Shaping a nanobody against a bacterial ABC transporter protein

The starting design is a 112-residue nanobody set against a bacterial ABC transporter domain-containing protein. All structures here are computed, and every effect on binding is a call made from the modelled interface, with nothing measured.

Target sequence: MSGFALPTPPDYEGALLLARDVTMRFGGVTAVSELTLAVPQGAIAGIIGPNGAGKTTVFNVLSGFYTPQEGDVIFAGKSIKGRKPYDICRLGMARTFQNIRLSRQMTVLENIMVGCHVRRHCPWWMAPLGLPRFYREEAEIARKGRLLAERVNLGDQLDEKAGSLPYGAQRRLEIARALATEPRLLLLDEPAAGMNPQESLDLMHFIGHIRDEFNLTILLIEHDMKVVMGVCQYIWVMEYGALIAQGDPESVRNNPVVIRAYLGEDVVVQHA

Starting nanobody: EVQLVESGGGLVQAGGSLRLSCVASGIGYRPRNMAWYRQPPGNERDWVATIVRDRLYYADSVKGRFTVSRDNAKNTLYLQMNSLEPEDTATYYCWDIRKAIWGQGTLVTVSS

Predicted complex (target, then binder):
Amino acid sequence: MSGFALPTPPDYEGALLLARDVTMRFGGVTAVSELTLAVPQGAIAGIIGPNGAGKTTVFNVLSGFYTPQEGDVIFAGKSIKGRKPYDICRLGMARTFQNIRLSRQMTVLENIMVGCHVRRHCPWWMAPLGLPRFYREEAEIARKGRLLAERVNLGDQLDEKAGSLPYGAQRRLEIARALATEPRLLLLDEPAAGMNPQESLDLMHFIGHIRDEFNLTILLIEHDMKVVMGVCQYIWVMEYGALIAQGDPESVRNNPVVIRAYLGEDVVVQHA
Amino acid sequence: EVQLVESGGGLVQAGGSLRLSCVASGIGYRPRNMAWYRQPPGNERDWVATIVRDRLYYADSVKGRFTVSRDNAKNTLYLQMNSLEPEDTATYYCWDIRKAIWGQGTLVTVSS
Repeated sequence: MSGFALPTPPDYEGALLLARDVTMRFGGVTAVSELTLAVPQGAIAGIIGPNGAGKTTVFNVLSGFYTPQEGDVIFAGKSIKGRKPYDICRLGMARTFQNIRLSRQMTVLENIMVGCHVRRHCPWWMAPLGLPRFYREEAEIARKGRLLAERVNLGDQLDEKAGSLPYGAQRRLEIARALATEPRLLLLDEPAAGMNPQESLDLMHFIGHIRDEFNLTILLIEHDMKVVMGVCQYIWVMEYGALIAQGDPESVRNNPVVIRAYLGEDVVVQHA
Repeated sequence: EVQLVESGGGLVQAGGSLRLSCVASGIGYRPRNMAWYRQPPGNERDWVATIVRDRLYYADSVKGRFTVSRDNAKNTLYLQMNSLEPEDTATYYCWDIRKAIWGQGTLVTVSS
């Protein structure tokens, strides 16, 4: 192989999401070390790395489940450090399932409506009181849910229980529920996990479609490099909580450090 | 704002040694996740070595001959190059993985 594409810097100016020098520790263990990443509006970008690389910790920091000890997270020009996950979701950052799994006994429509409740003003407990404002808002949520289901090709399955759907349709339903929160930025947590190659390809086409259809910015985490090569415009690679590479798909695919990290080849550990 | 400045390049005979330096400047900056690349004359830029925290990675072509180290007190990354060969002739660049920035480069020429 004669050379490879040079790493290219991301566009930090005007990024929709900017994590700046983020460090997250648990006791004496640093799970994420001095991470900087920037996702421009409209991009599909990815974070990859071996298991234990810190990818899930990054998503927990970005979505407000963890407050990092150092650094900042800036979303749409505003710091979100210290904000609660619900408030961050209302600001326009949605994340698939990690907090809310599909309710297998609920219908497709009912699962989507769970996501719509992020925008609700009336608490759910007002339903037993029979208040007219609650029922008008419920009817509107149901209408939005039906429309969203059609836009993600679940319109013919509204009344089916989520548990009876084929695996690929269950994955689309998880994404649809996140879309129901009306996000600007969608975080996808290993969306292709457990899929065969054809299912992964179909999902990648779906992800591209929803980015365009909903004018989204998407950041995903995956362990499989093939998945991210087909859909992402920019990739960050992590190992043991630290960034080891970044760039466009071509530069990352051909980077020997990345290849060695995934193959588990010998490395030299420097004594402090 | 971080700036990287490489130095230590020059002309050396085959079998000789050189030590390259990459000095980083910037408020609060510490050189942690860094890489060395090289661009041979008329060719594409090739990876040489990477240091991430305490882990070191080397290209097969330089393993055993080149050593990466750093001095955190001086914010400096080093590349010790031993047993140099004419094929090592290139402009050498440091790369900050976290900040995604390049240095200006330093030329190394190995004569036969």

Residues are numbered sequentially along each chain, not by an antibody scheme. The nanobody lies across a patch of strands and the helix and loops beside it. In CDR3, Ile97 rests on the target's strand from Leu243 to Gln246, while Arg98 and Lys99 form salt bridges with the target's Asp21. CDR1 reaches the target's Glu34 and Leu243, and CDR2 runs from its Glu239 out to the C-terminal tail. Framework aromatics cover the target's N-terminal loop and the helix bearing Val257 and Arg260.

Each variant makes one substitution in the nanobody and is compared with the template, the best design up to that point.

1. Compared with the starting design, does the Lys99Tyr variant have improved predicted binding? Result: Yes, predicted binding improves. In CDR3, Lys99 forms a salt bridge with the target's Asp21. Tyrosine hydrogen bonds to that aspartate instead and also lies against the target's Thr36, while the nanobody's Arg53 gains contact with the target's Ser33 and Ala242. A ring with a polar tip may suit this spot because it covers surface while still giving the carboxylate a partner. This variant becomes the template.

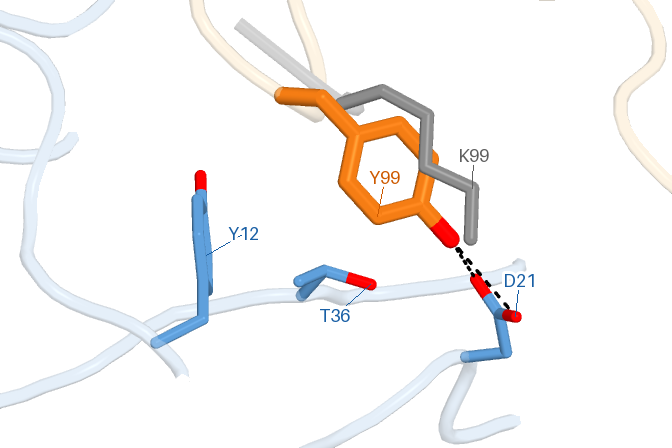
Lys99Tyr beside the target's Tyr12, Asp21 and Thr36, with the old side chain in gray, the new one in orange and target residues in blue. The close-ups each come from a single predicted structure, whose polar contacts are dashed; the text follows the consensus of the predictions, so the two can differ.

2. Is modelled binding lower or higher after Tyr99Phe? Result: Lower. Phenylalanine keeps the contact with the target's Thr36 but cannot hydrogen bond to Asp21. Since the two side chains differ only by a hydroxyl, that group appears to be part of tyrosine's advantage. Tyr99 stays.

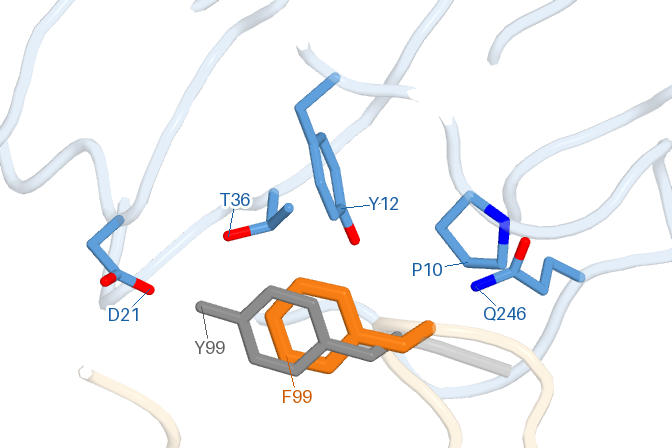
Tyr99Phe with the target's Pro10, Tyr12, Asp21, Thr36 and Gln246.

3. What is the predicted effect of Tyr99Asn on complex formation? Result: It is predicted to be disfavoured. Asparagine loses tyrosine's contacts with the target's Asp21 and Thr36. A backbone hydrogen bond to the target's Tyr12 appears, and the nanobody's Arg98 now touches Thr36, but these do not make up the difference. Polarity without tyrosine's reach seems insufficient, and the template is unchanged.

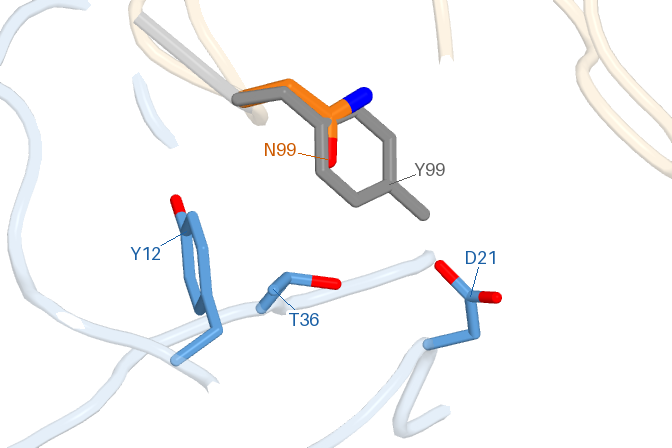
Tyr99Asn with the target's Tyr12, Asp21 and Thr36.

4. Does Tyr99Ser improve on the template's predicted binding? Result: No, predicted binding declines. Serine only grazes the target's Pro9, Pro10, Tyr12 and Gln246. Arg98 again picks up the target's Thr36, and the nanobody's Asn33 loses its hydrogen bond to the target's Leu243 backbone. Serine has a hydroxyl, but probably holds it too close to the main chain to reach Asp21. Tyrosine is retained.

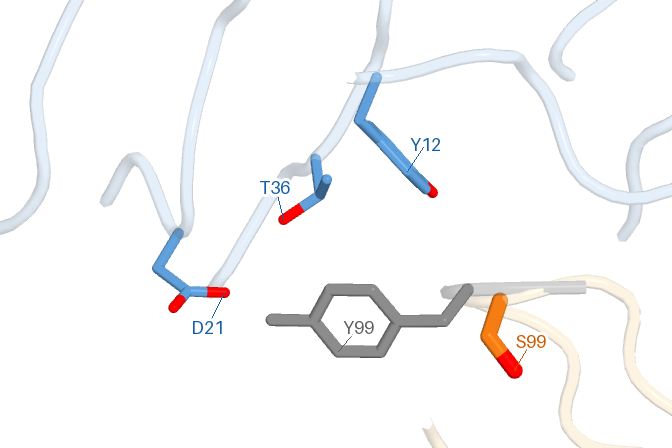
Tyr99Ser with the target's Tyr12, Asp21 and Thr36.

5. Is binding expected to be lower or higher after Arg98Tyr? Result: Much lower. In the template, this CDR3 arginine forms a salt bridge with the target's Asp21 and backbone hydrogen bonds with Tyr12 and Gln246. With tyrosine, the nanobody can no longer be placed reliably on the target, so there are no new contacts to interpret. Losing the charge and fitting in a rigid ring may both be costly. Arg98 stays.

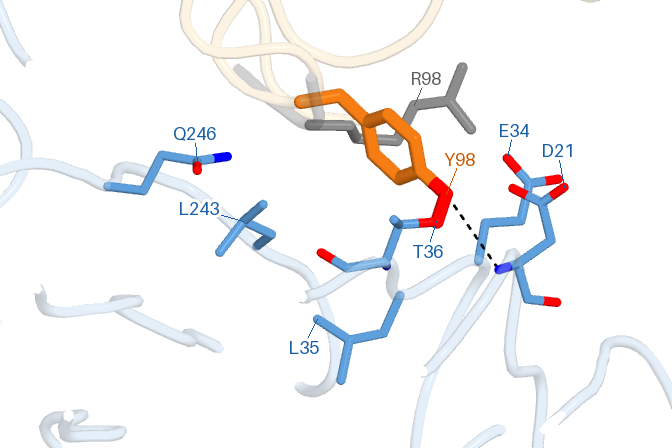
Arg98Tyr with the target's Asp21, Glu34, Leu35, Thr36, Leu243 and Gln246.

6. How is Arg98Ile predicted to affect complex formation? Result: The complex is predicted to be less favoured. Isoleucine keeps the backbone hydrogen bond to the target's Gln246 and leans on Thr36, but the Asp21 salt bridge and the bond to Tyr12 are gone. Hydrophobic contact seems a poor exchange for a positive charge beside this aspartate. The substitution is dropped.

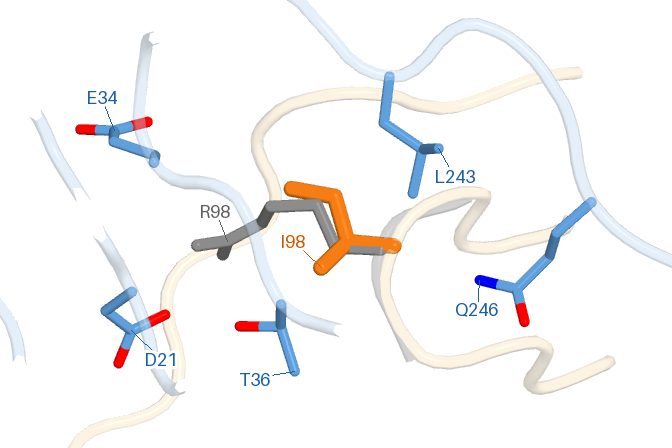
Arg98Ile with the target's Asp21, Glu34, Thr36, Leu243 and Gln246.

7. Set against the template, does Ile97Phe give better predicted binding? Result: No, predicted binding falls sharply. Ile97, in CDR3, sits against the target's Leu243, Ile244 and Ala245 and makes a backbone hydrogen bond to Gln246. The phenylalanine variant has no dependable modelled position on the target. Both residues are hydrophobic, so shape is the likelier problem, with the larger ring perhaps holding the loop away from the strand. Ile97 is kept.

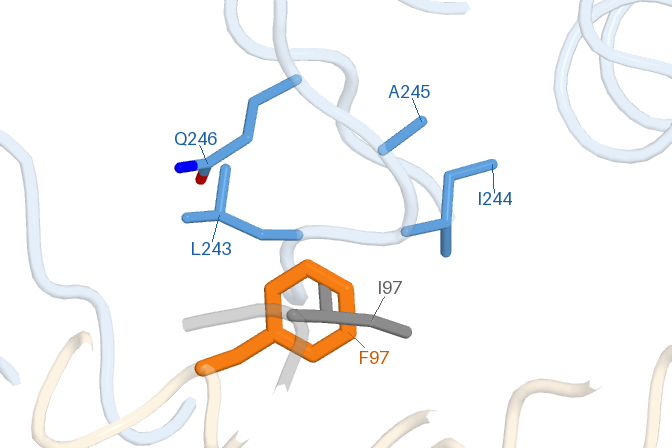
Ile97Phe with the target's Leu243, Ile244, Ala245 and Gln246.

8. Does Leu56Tyr leave modelled binding lower or higher? Result: Neither; it is essentially the same. Both versions of this CDR2 residue pair their backbone with that of the target's Val268 and lie against Val268 and Gln270. The nanobody's Trp95 gains contact with the target's Gln246, to no evident benefit. Backbone pairing needs no particular side chain, which may explain the tolerance. The template keeps Leu56.

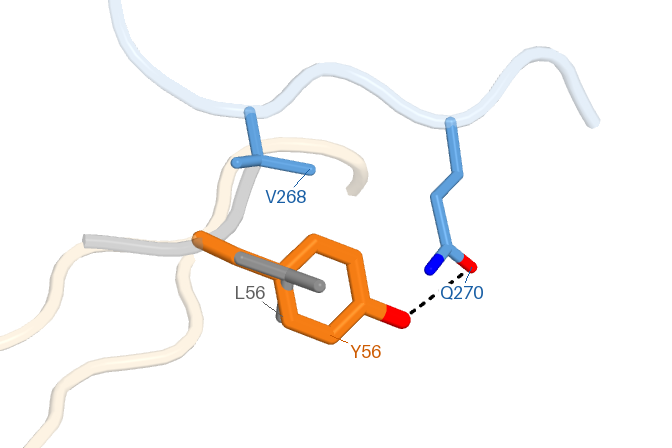
Leu56Tyr with the target's Val268 and Gln270.

9. What outcome is predicted for complex formation with Tyr99Leu? Result: Formation is predicted to be disfavoured. Leucine gives up the target's Asp21 and Thr36 and merely brushes Pro9, Tyr12 and Gln246. As with serine, the nanobody's Arg98 gains contact with Thr36 and its Asn33 loses the bond to the target's Leu243. Tyrosine remains, apparently because it combines a ring with a distant hydrogen-bond donor, as none of these alternatives does.

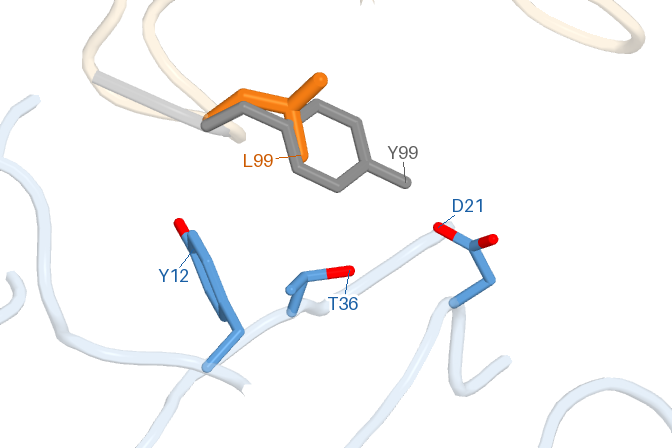
Tyr99Leu with the target's Tyr12, Asp21 and Thr36.

10. Is predicted binding improved over the template in the Tyr57Leu variant? Result: No, it is on a par. Tyr57, in CDR2, hydrogen bonds to the target's Glu239 and rests on Val257 and Val267. Leucine retains only a light touch on Val257. The contacts do not explain why this loss costs so little. Tyr57 is carried forward.

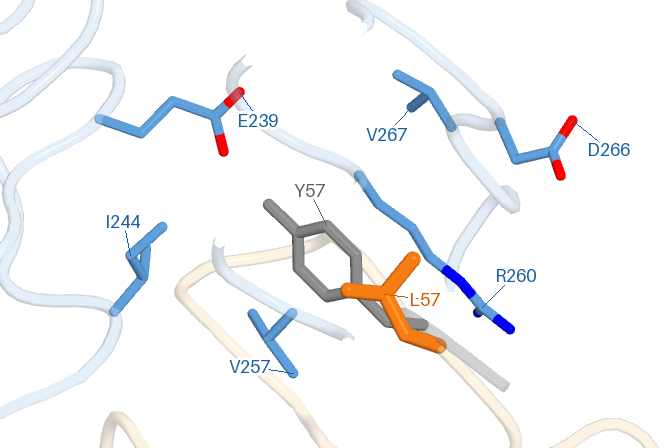
Tyr57Leu with the target's Glu239, Ile244, Val257, Arg260, Asp266 and Val267.

11. After Arg32Gly, is computed binding lower or higher? Result: Lower. Arg32, in CDR1, lies along the target's Glu34 and forms a salt bridge with it, whereas glycine hardly meets that residue. The nanobody's Arg98 gains contact with the target's Thr36, without making good the loss. The glutamate loses a polar partner, and glycine may also loosen the loop. The template retains Arg32.

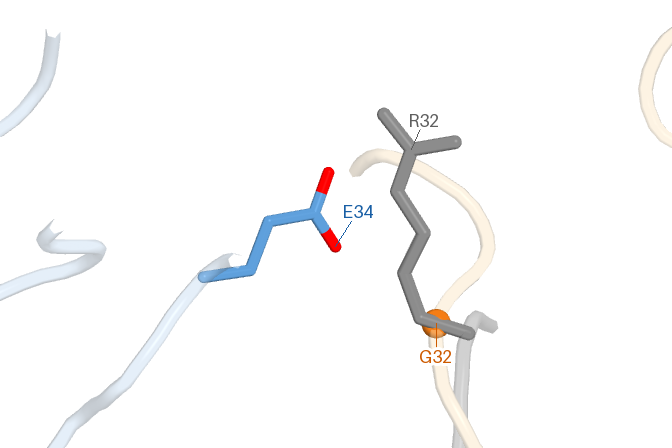
Arg32Gly with the target's Glu34.

12. What does Asn33Val do to predicted complex formation? Result: The complex is predicted to be strongly disfavoured. Asn33, in CDR1, hydrogen bonds to the backbone of the target's Leu243, which valine's side chain can only skim. The nanobody's Arg32 also stops lying along the target's Glu34, and its Arg53 loses the target's Ser33 and Ala242. These wider losses suggest that a branched, nonpolar residue here disturbs the seating of both CDR1 and CDR2, beyond costing a bond. Asn33 stays.

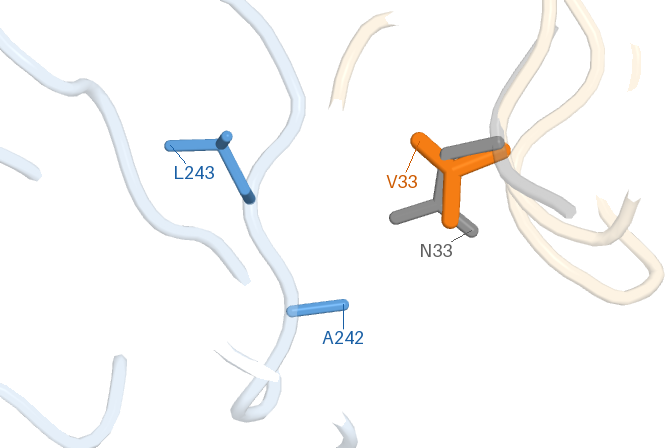
Asn33Val with the target's Ala242 and Leu243.

13. Does the Arg98Lys variant improve on the template in predicted binding? Result: No, the two are about level. Lysine preserves the salt bridge with the target's Asp21 and the backbone bond to Gln246, loses the bond to Tyr12 and touches Thr36. Set beside tyrosine and isoleucine, this suggests that position 98 chiefly needs a long, positive side chain.

Elsewhere, the nanobody's Tyr99 trades the target's Asp21 and Thr36 for Tyr12, and its Asn33 loses the bond to the target's Leu243. It is unclear why these losses carry no net penalty, and they caution against treating any one hydrogen bond as indispensable. Arg98 is retained.

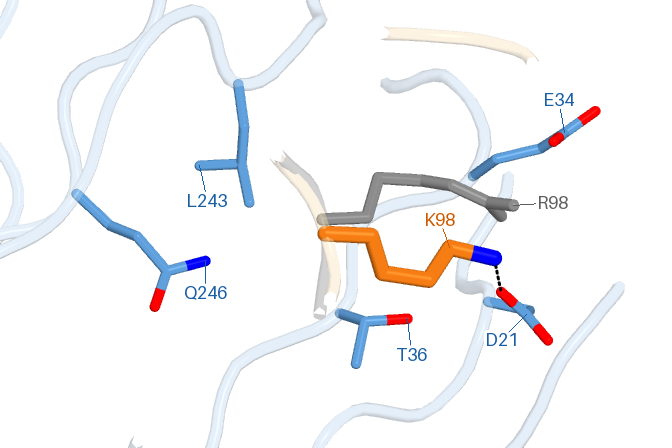
Arg98Lys with the target's Asp21, Glu34, Thr36, Leu243 and Gln246.

14. Is predicted binding lower or higher after Ala100Asn? Result: Higher. In the template, this CDR3 alanine touches the target's Pro9 and Gln246. Asparagine gives up Pro9, keeps Gln246 and reaches Tyr234 with a hydrogen bond. The longer side chain plausibly uses space that alanine leaves empty. This variant becomes the template, carrying Tyr99 and Asn100.

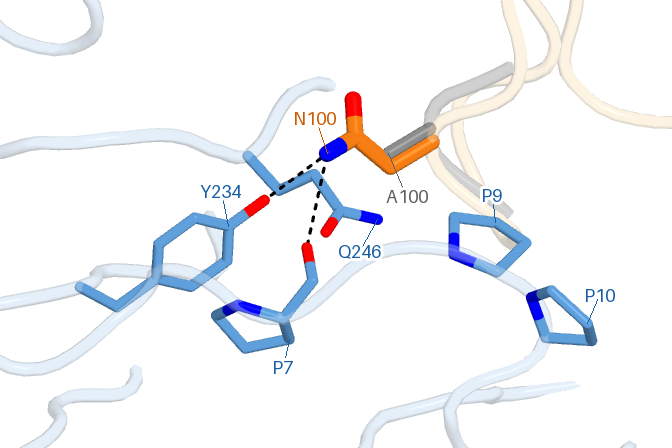
Ala100Asn with the target's Pro7, Pro9, Pro10, Tyr234 and Gln246.

15. How is complex formation expected to respond to Arg32Ser? Result: It is predicted to be essentially unaffected. Serine replaces arginine's salt bridge and close contact with the target's Glu34 by a hydrogen bond to the same residue. Given the decline with glycine on the previous template, a polar partner for Glu34 seems to matter more than a positive charge. The template keeps Arg32.

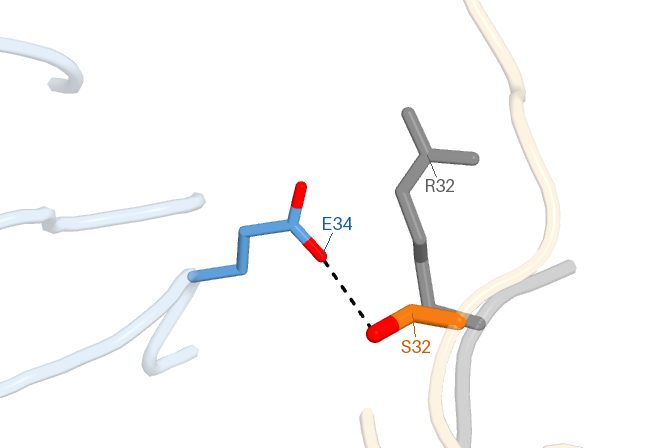
Arg32Ser with the target's Glu34.

16. Compared with the template, does Asn100Leu have improved predicted binding? Result: Yes, predicted binding improves. Leucine gives up the hydrogen bond to the target's Tyr234 but nestles against Pro7, Pro9 and Gln246. Proline rings offer nonpolar surface, so the order of alanine, asparagine and leucine suggests that filling this space helps and filling it with hydrocarbon helps more.

Other contacts shift too and may contribute. The nanobody's Tyr37 and Trp95 gain contact with the target's Leu6 and Pro7, respectively, and its Arg55 gains a salt bridge with the target's Glu239. Its Lys63 no longer sits near the like charge of the target's Arg260. Against this, its Tyr58 loses a backbone bond to Arg260, and its Ile97 loses the target's Ala245. Leu100 is carried forward.

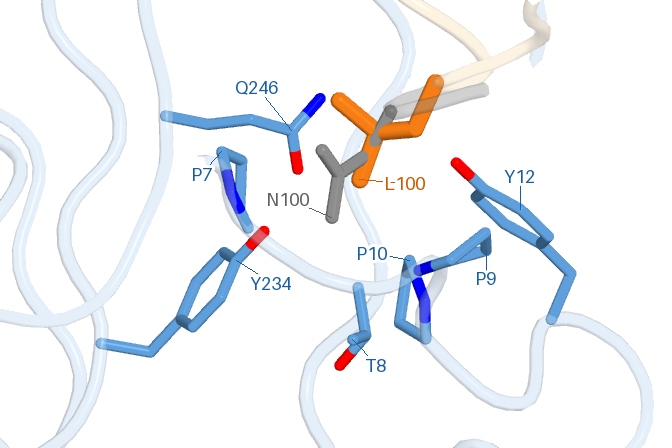
Asn100Leu with the target's Pro7, Thr8, Pro9, Pro10, Tyr12, Tyr234 and Gln246.

The best design overall differs from the start by Lys99Tyr and Ala100Leu. It is predicted to bind far better than the starting nanobody, and its interface is modelled with confidence.

Final nanobody: EVQLVESGGGLVQAGGSLRLSCVASGIGYRPRNMAWYRQPPGNERDWVATIVRDRLYYADSVKGRFTVSRDNAKNTLYLQMNSLEPEDTATYYCWDIRYLIWGQGTLVTVSS

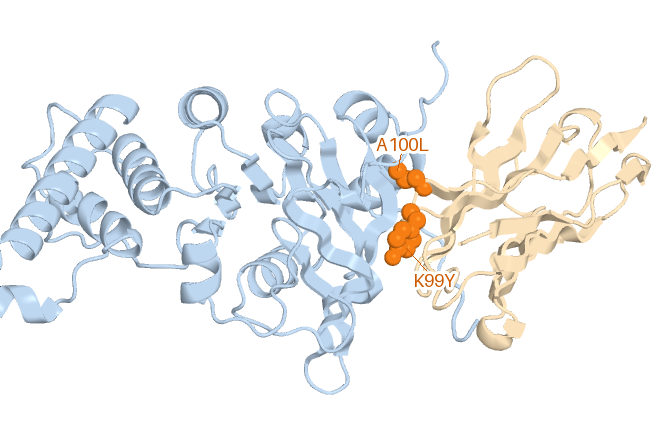
The whole final complex, with the target in pale blue, the nanobody in pale orange and the side chains that differ from the start as orange spheres.

For this target, the predictions favour a binder built around CDR3 positions 97 to 100. They prefer isoleucine at 97 against the target's Leu243 and Ile244, and arginine or lysine at 98 for its Asp21. Tyrosine does best at 99, spanning the target's Thr36 and Asp21, and leucine does best at 100, against its Pro7 and Pro9. In CDR1, they favour asparagine at 33 for the target's Leu243 backbone and a polar partner for its Glu34 at 32, either arginine or serine.

CDR2 positions 56 and 57 each tolerate an exchange between leucine and tyrosine. The framework contacts, including the nanobody's Trp47 on the target's helix and its Asp60 paired with the target's Arg260, persist in the final model but are untested. The predictions weigh most heavily against phenylalanine at 97, tyrosine at 98 and valine at 33. They also disfavour isoleucine at 98, glycine at 32, and replacing Tyr99 with a shorter or purely nonpolar side chain.